# Antibody Fv variants against Protein C10

Target, Protein C10 from Clupeocephala: MASAPAQQPTLTIEQARVVLSEVIQAFSVPENAARMEEARESACNDMGKMLQLVLPVATQIQQEVIKAYGFNNEGEGVLKFARLVKMYESQDPEIAAMSVKLKSLLLPPLSTPPIGGGIPAS

Starting Fv, with heavy (H:) and light (L:) chains each numbered sequentially: VH: EVQLVQSGAEVKKPGASVKVSCKASGYTSTIHHDHWVRQAPGQGLEWIGGITAQIGNIYYRRKFQGRVTMTADTSTSTVYMELSSLRSEDTAVYYCARNGKVGGRLRPFFGYWGQGTLVTVSS VL: DVQVTQSPSSLSASVGDRVTITCRSSQSLRYFSGFNALSWYLHKPGKAPQLLIYDASKRASGVPDRFSGSGSGTDFTLTISSLQPEDFATYYCLQSEYDPPTFGQGTKVEIK

This is the structural model for those sequences.
């Protein structure tokens, strides 16, 4: 029995989808949606304020979900989760689509004037 | 029904190591997060660390960093905690615990507990 | 670490009494998304701890309805509406919102 907890257990693509799906669904919970909307309104369509006001709220919502899976919130938990998702993006179209969706939830695109240029929408 | 069954009591001398096991039953292949908690005589419950073996997530309480190692054997549904450089104050009952589920989703409360393993450290 | 302080540290009570135990967290426990990472456990010597309440207020399966939990933010309460002989035990709250998870120091409920 190896003593290392990282005896590379094989996280299945299905298990990755479950965790990722739970994160995405958390943004639809009414309390979280309200937090995101309030932060986005406070950002006044400014990318600097989006990074300052919106991204931290979105990151917290993600962290509240993944902590039950041992992704700690004092260290590299969010980064480790992102690397896990990235590892499977090229292998599974469903994970790739959910990853795109999550990125747009973490930092929603700016509302550009109705000319249509700008950051990709979710 | 998930049940956690721990290895038997151990008597150790100071400076030795102990490895306690915790085997889950009633279980299919899923992601789960397990914890180790101890209670020394006359003391409260003290969290030691946690492990999600399927992902390789491990987190130790700072007090135990460097002396504790948590591992898992997913093929036998067993997690382990090894505590080295034992001292008399490490005498305690050691429990494994597992996060519970609500609506099929893992939640950060300790829903299932092992029966406990008494580790006695004496000269 | 987030500290969780229980009150009282011990109490003496008779069968039938209403018992209230409080748990105060040094940081607000976030409970948005219905996710309130405060739980209560019962522990008797020689036995495994037993989950009573999760998400601050929800009773675990098989737990009698005389046990109830309430509170949010920093202040939480476990209430036993009518103490039974099997309820003499030590009770712990656990916060698991912040890493590391931390237990309160415990409340010993003794027969008077």
């Amino acid at each position: 029995m190896a003593s290392a907890p990282a005896q590379q257990p094989t996280l299945t693509i299905e298990q990755a989808r479950v965790v990722l799906s739970e994160v995405i669904q958390a943004f639809s919970v009414p309390e979280n949606a309200a937090r995101m909307e309030e932060a986005r309104e406070s950002a006044c369509n400014d990318m600097g304020k989006m990074l300052q006001l919106v991204l931290p709220v979105a990151t917290q919502i993600q962290q509240e979900v993944i902590k039950a899976y041992g992704f700690n919130n004092e260290g590299e938990g969010v980064l480790k989760f992102a690397r896990l998702v990235k590892m499977y993006e090229s292998q599974d179209p469903e994970i790739a689509a959910m990853s795109v969706k999550l990125k747009s939830l973490l930092l929603p695109p700016l509302s550009t004037p109705p000319i249509g240029g700008g950051i990709p929408a979710s | 029904e998930v049940q956690l069954v721990q290895s038997g009591a151990e008597v150790k001398k100071p400076g030795a190591s102990v490895k306690v096991s915790c085997k889950a039953s009633g279980y299919t292949s899923t992601i789960h997060h397990d914890h180790w908690v101890r209670q020394a005589p006359g003391q409260g419950l003290e969290w030691i660390g946690g492990i999600t073996a399927q992902i390789g997530n491990i987190y130790y309480r700072r007090k135990f960093q460097g002396r504790v190692t948590m591992t898992a054997d997913t093929s036998t549904s067993t997690v382990y905690m090894e505590l080295s450089s034992l001292r008399s104050e490490d005498t305690a009952v050691y429990y494994c615990a597992r996060n519970g589920k609500v609506g099929g989703r893992l939640r950060p409360f300790f829903g299932y507990w092992g029966q406990g393993t008494l580790v006695t450290v004496s000269s | 670490d987030v500290q969780v302080t229980q009150s009282p540290s011990s109490l003496s009570a008779s069968v039938g009494d209403r018992v209230t135990i409080t748990c105060r967290s040094s940081q607000s426990l976030r409970y948005f998304s219905g996710f309130n990472a405060l739980s209560w456990y019962l522990h008797k010597p020689g036995k495994a701890p037993q989950l009573l309440i999760y998400d601050a207020s929800k009773r675990a399966s098989g737990v009698p309805d005389r046990f109830s939990g309430s509170g949010s933010g920093t202040d939480f309460t476990l209430t036993i509406s009518s103490l039974q002989p099997e309820d003499f035990a030590t009770y712990y709250c656990l916060q698991s919102e912040y890493d590391p998870p931390t237990f309160g120091q415990g409340t010993k409920v003794e027969i008077k």

All structures and binding effects described here are computed predictions, not measurements.

## Candidate 1: H:P108D

The substitution H:P108D replaced a CDR-H3 proline that rested against target Lys67. Carrying it, the binder was predicted to bind far better than the starting Fv.

H:Asp108 kept the contact and added a salt bridge to the same lysine, while H:Ile55 gained packing against target Tyr69. Pairing a carboxylate with the lysine's positive charge probably drove the gain. This candidate became the parent sequence, the basis for further substitutions and comparisons.

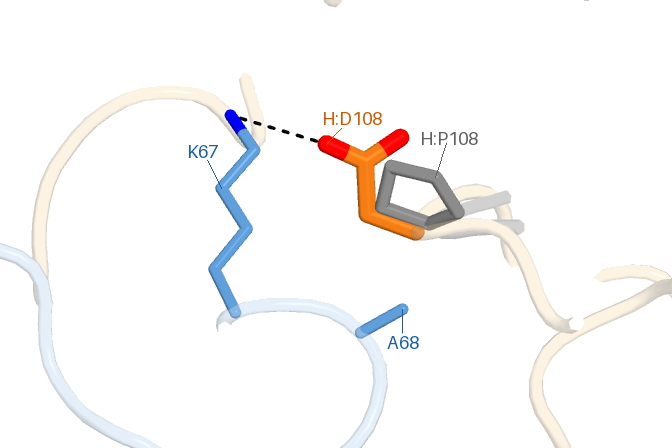
H:P108D beside target Lys67 and Ala68, with the old side chain gray, the new one orange and target residues blue. Each close-up shows one of several predicted models, with close polar atoms joined by dashes; the discussion ignores those that don't recur across predictions.

## Candidate 2: H:R107N

H:R107N changed the neighboring arginine, which only grazed target Ala68. With asparagine in place, the target was predicted to be engaged far worse than by the parent sequence.

No reliable binding arrangement emerged. The arginine's slight contact did not explain the loss, though it may have supported the shape of CDR-H3.

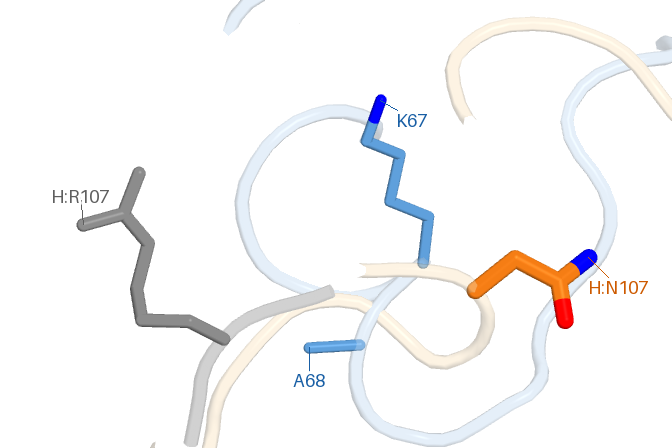
H:R107N, overlaid on the parent's pose, with target Lys67 and Ala68.

## Candidate 3: H:I31F

H:I31F enlarged a CDR-H1 residue that packed against target Leu11, Gln15 and Tyr69. With phenylalanine, the modeled complex seemed much more loosely bound.

The binder could not be placed with confidence. Both side chains are hydrophobic, so the rigid ring may simply have been too bulky for the space isoleucine filled.

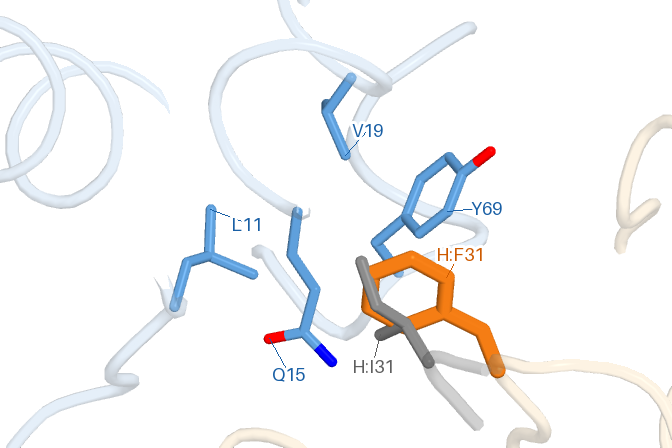
H:I31F with target Leu11, Gln15, Val19 and Tyr69.

## Candidate 4: H:Y59H and L:F35K

This candidate paired H:Y59H in CDR-H2 with L:F35K in CDR-L1. H:Tyr59 had packed against target Gly70 and Asn72 and hydrogen-bonded to the glycine's backbone, whereas L:Phe35 had no consistent contact in the parent sequence. The predicted effect on binding was an improvement.

H:His59 only brushed target Gly70, L:Lys35 only brushed target Glu64, and L:Asp99 lost its hydrogen bond to the backbone of target Asn73. These contacts did not account for the gain, although the lysine may have attracted the glutamate at a distance. Both substitutions entered the parent sequence.

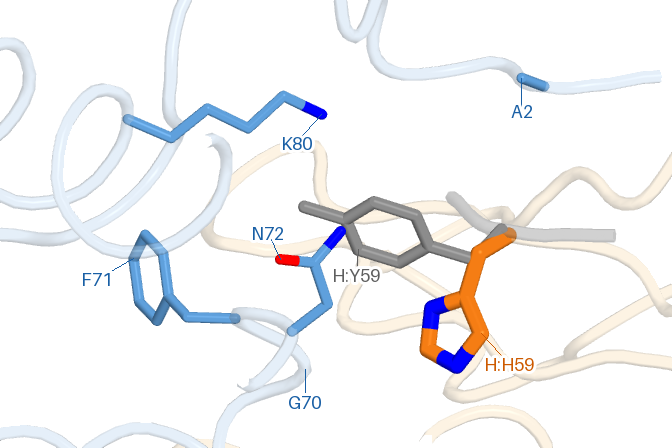
H:Y59H with target Gly70, Phe71, Asn72 and Lys80.

## Candidate 5: H:I55N and H:R105T

H:I55N replaced a CDR-H2 isoleucine nestled against target Leu11, Tyr69, Phe71 and Leu84. H:R105T replaced a CDR-H3 arginine that lay against target Glu22 and hydrogen-bonded to target Gln25. Carrying both, the Fv was expected to be a much weaker binder than the parent sequence.

Its pose was uncertain. Polar asparagine likely suited the hydrophobic patch poorly, and threonine lacks arginine's reach and charge, so either could have been responsible.

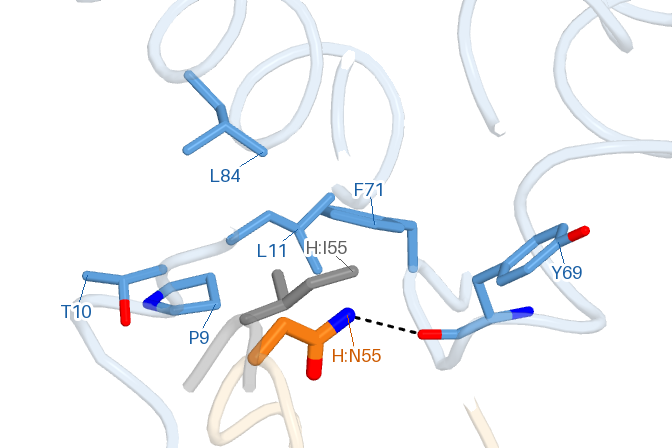
H:I55N with target Leu11, Tyr69, Phe71 and Leu84.

## Candidate 6: H:R105E, H:R107E and L:S33R

H:R105E and H:R107E reversed the charges of two arginines, the first touching target Glu22 and Gln25, the second grazing target Ala68. L:S33R replaced a CDR-L1 serine that hydrogen-bonded to target Glu64 and, through its backbone, to target Asn32. Relative to the parent sequence, this binder was severely impaired in predicted binding.

No dependable pose was found. Repulsion between H:Glu105 and target Glu22 was one plausible cause and crowding by L:Arg33 another, but the effects could not be separated.

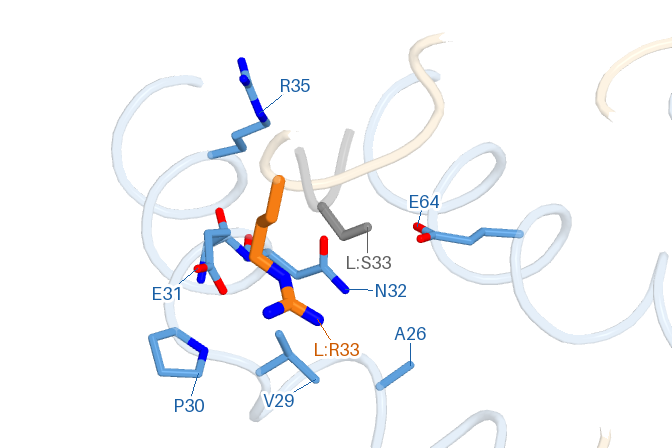
L:S33R, overlaid on the parent's pose, with target Glu31, Asn32, Arg35 and Glu64.

## Candidate 7: H:I55Y

H:I55Y changed only the isoleucine that contacted target Leu11, Tyr69, Phe71 and Leu84. With tyrosine in place, computed engagement of the target was far poorer than for the parent sequence.

H:Tyr55 still met target Leu11 and Phe71, but traded target Tyr69 and Leu84 for Pro9 and Thr10. The larger ring apparently could not settle as isoleucine did. Together with candidate 5, this suggested a preference for a compact, nonpolar side chain.

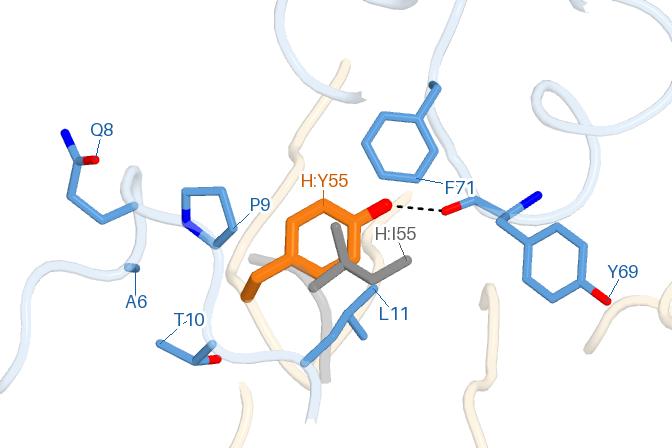
H:I55Y with target Pro9, Thr10, Leu11, Tyr69 and Phe71.

## Candidate 8: H:I31T

H:I31T put a smaller, polar residue where isoleucine touched target Leu11, Gln15 and Tyr69. With it, the predicted complex appeared far more loosely held.

H:Thr31 hydrogen-bonded to target Gln15 and stayed against target Tyr69, but no longer reached target Leu11. H:Gln54 also lost its contact with that leucine and its backbone hydrogen bond to target Thr10. The new bond seemingly could not repay these losses. Since phenylalanine also fared badly here, both size and hydrophobicity probably mattered.

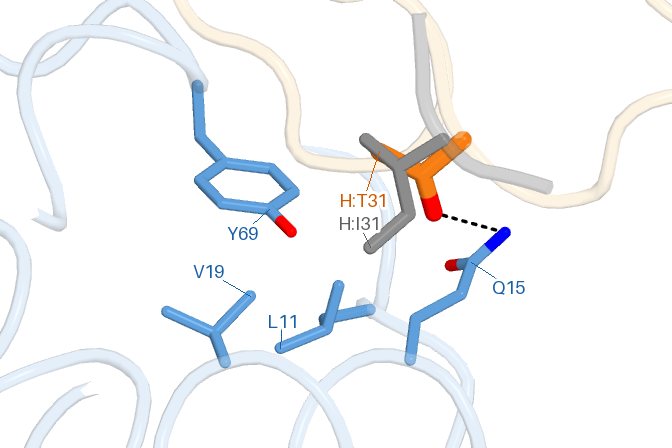
H:I31T with target Leu11, Gln15, Val19 and Tyr69.

## Candidate 9: H:S29L and L:R30W

H:S29L altered a CDR-H1 serine whose backbone hydrogen-bonded to target Gln15, and L:R30W altered a CDR-L1 arginine with no lasting target contact. Judged against the parent sequence, the computed effect was a reduction in binding.

Neither new residue held a contact. H:Gln54 also parted from target Leu11, and L:Phe32 from target Arg35. The hydrophobic replacements may have disturbed their loops while adding nothing to the interface.

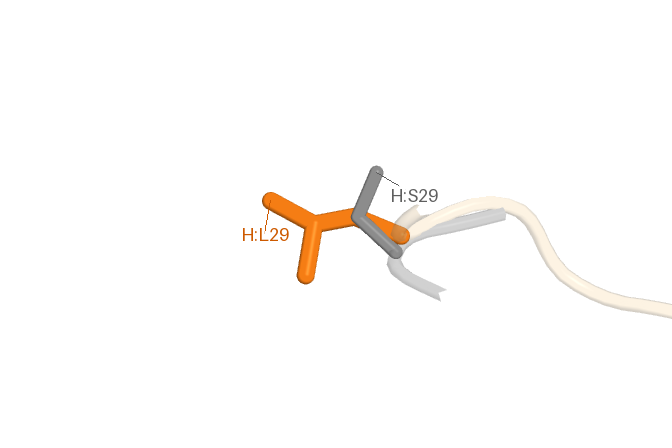
H:S29L, with the parent overlaid on the candidate's pose and no target residue near enough to draw.

## Candidate 10: H:H33Y, H:N57D and H:I58T

H:H33Y replaced a CDR-H1 histidine resting on target Gly70. In CDR-H2, H:N57D replaced an asparagine that hydrogen-bonded to the backbone of target Tyr69 and packed against target Gly70 and Phe71, while H:I58T changed a residue without a stable contact. Carrying all three, the Fv was predicted to be a far weaker binder than the parent sequence.

H:Tyr33 spread over target Ala68, Tyr69 and Gly70, H:Asp57 exchanged the asparagine's contacts for a salt bridge to target Lys80, and H:Thr58 stayed unengaged. Aspartate lacks asparagine's side-chain hydrogen-bond donor, and losing that hold on the target backbone may have outweighed the new contacts, though no substitution was tested alone.

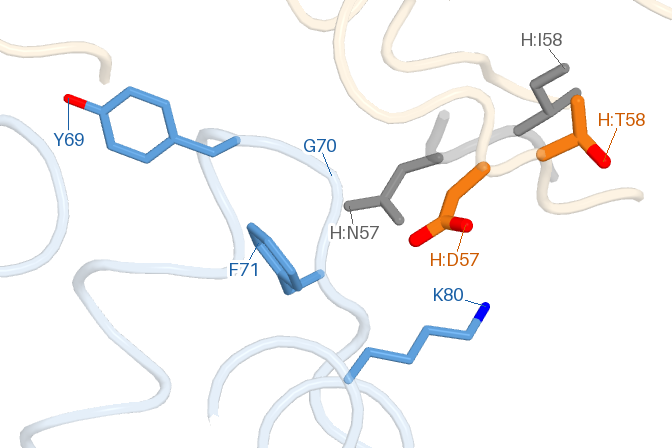
H:N57D and H:I58T with target Tyr69, Gly70, Phe71 and Lys80.

## Candidate 11: H:T52H and H:D108N

H:T52H replaced a CDR-H2 threonine hydrogen-bonded to the backbone of target Tyr69, and H:D108N neutralized the aspartate paired with target Lys67. Carrying these, the binder was greatly impaired in modeled binding relative to the parent sequence.

The pose was too uncertain to assign contacts. Asparagine cannot form a salt bridge, and histidine may have been too large to sit against the target backbone.

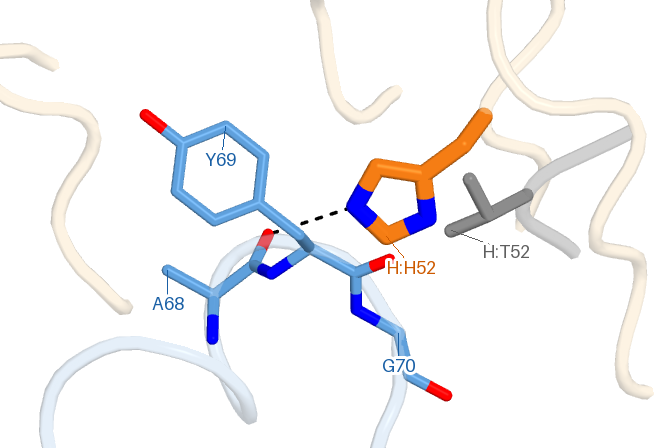
H:T52H with target Ala68, Tyr69 and Gly70.

## Candidate 12: H:L106I and L:Y31L

H:L106I altered a CDR-H3 leucine lying against target Ala68 and Tyr69. L:Y31L replaced a CDR-L1 tyrosine that packed against target Glu64 and Lys67 and hydrogen-bonded to the lysine. With both in place, the target was predicted to be engaged less well than by the parent sequence.

H:Ile106 kept the same partners, but L:Leu31 retained only target Glu64. Losing the tyrosine's hold on the lysine seemed the likelier cause, and new contacts between H:Thr30 and target Gln15 apparently did not compensate.

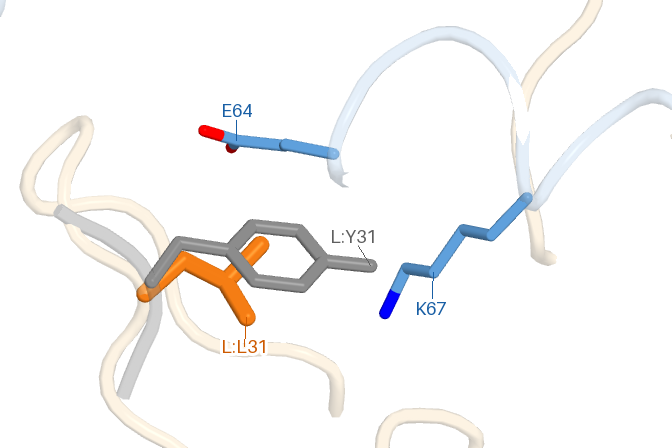
L:Y31L with target Glu64 and Lys67.

## Candidate 13: H:N99P, H:L106Y and H:R107K

H:N99P, H:L106Y and H:R107K all fell in CDR-H3, around target Ala68. The asparagine had hydrogen-bonded to its backbone, the leucine had packed against it and target Tyr69, and the arginine had grazed it. With these substitutions, the computed complex seemed much more loosely bound.

The pose shifted, all three new residues made only glancing contact, and H:Arg105 left target Glu22. Proline restricts the backbone and cannot donate a hydrogen bond, so it may have reshaped the loop, perhaps together with the bulkier tyrosine.

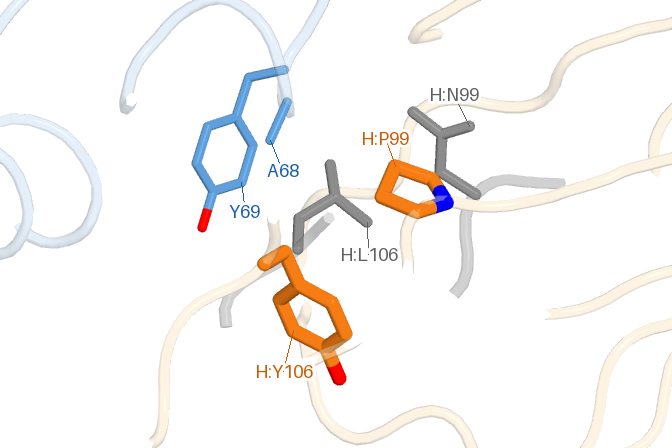
H:L106Y and H:N99P with target Ala68 and Tyr69.

## Candidate 14: H:H59Y, L:E97Q and L:P101D

H:H59Y restored tyrosine where histidine had brushed target Gly70. In CDR-L3, L:E97Q neutralized a glutamate that formed a salt bridge with target Lys67 and hydrogen-bonded to target Asn73, and L:P101D replaced a proline with no regular contact. Judged against the parent sequence, still candidate 4, the predicted effect on binding was an improvement.

L:Asp101 now formed the salt bridge to target Lys67, while H:Asp108 lost its own. L:Gln97 kept a backbone hydrogen bond to target Asn73, L:Asp99 regained its bond to that residue, and H:Tyr59 made no persistent contact. The lysine may have found a better-placed acidic partner, but the credit belonged to the three substitutions jointly, and all were kept.

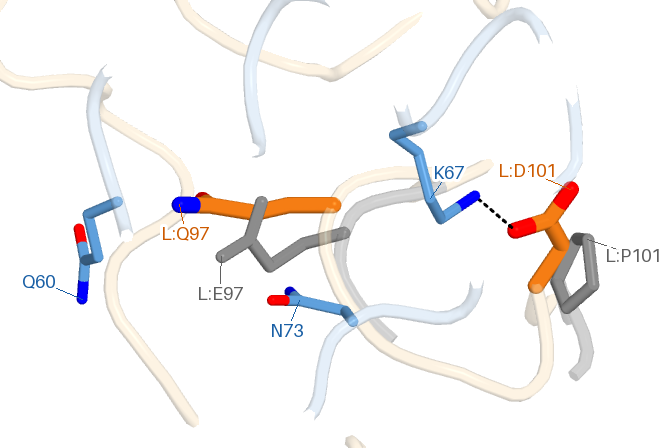
L:E97Q and L:P101D with target Gln60, Lys67 and Asn73.

## The resulting design

Candidate 14 was the best overall, with far better predicted binding than the starting Fv. It differed from the start by H:P108D, L:F35K, L:E97Q and L:P101D.

Final sequence: VH: EVQLVQSGAEVKKPGASVKVSCKASGYTSTIHHDHWVRQAPGQGLEWIGGITAQIGNIYYRRKFQGRVTMTADTSTSTVYMELSSLRSEDTAVYYCARNGKVGGRLRDFFGYWGQGTLVTVSS VL: DVQVTQSPSSLSASVGDRVTITCRSSQSLRYFSGKNALSWYLHKPGKAPQLLIYDASKRASGVPDRFSGSGSGTDFTLTISSLQPEDFATYYCLQSQYDPDTFGQGTKVEIK

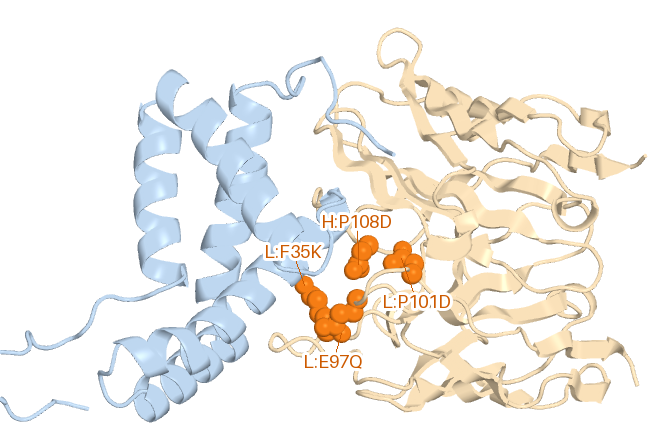
The whole final complex, with the target pale blue, the binder pale orange and side chains that differ from the start as orange spheres.

## What this target wants from a binder

The predictions favored an aspartate within reach of target Lys67, supplied first by H:Asp108 and later by L:Asp101. Around target Leu11 and Tyr69, they favored medium-sized aliphatic side chains, most clearly H:Ile31 and H:Ile55, with H:Leu106 also packing against the tyrosine.

The best design held the backbone of target Ala68 to Gly70 through small polar residues: H:Thr52, H:Asn57 and H:Asn99. It also kept the long, basic H:Arg105 at target Glu22 and Gln25, and the hydroxyl-bearing L:Tyr31 and L:Ser33 at target Glu64. These positions changed only in combinations, so their individual importance was less certain.

The predictions argued against aromatic rings at H:31 or H:55, threonine at H:31, and replacing H:Arg107 despite its slight contact. They also disfavored candidates that gained a hydrogen bond or salt bridge at the expense of H:Ile31's packing or H:Asn57's hold on the target backbone.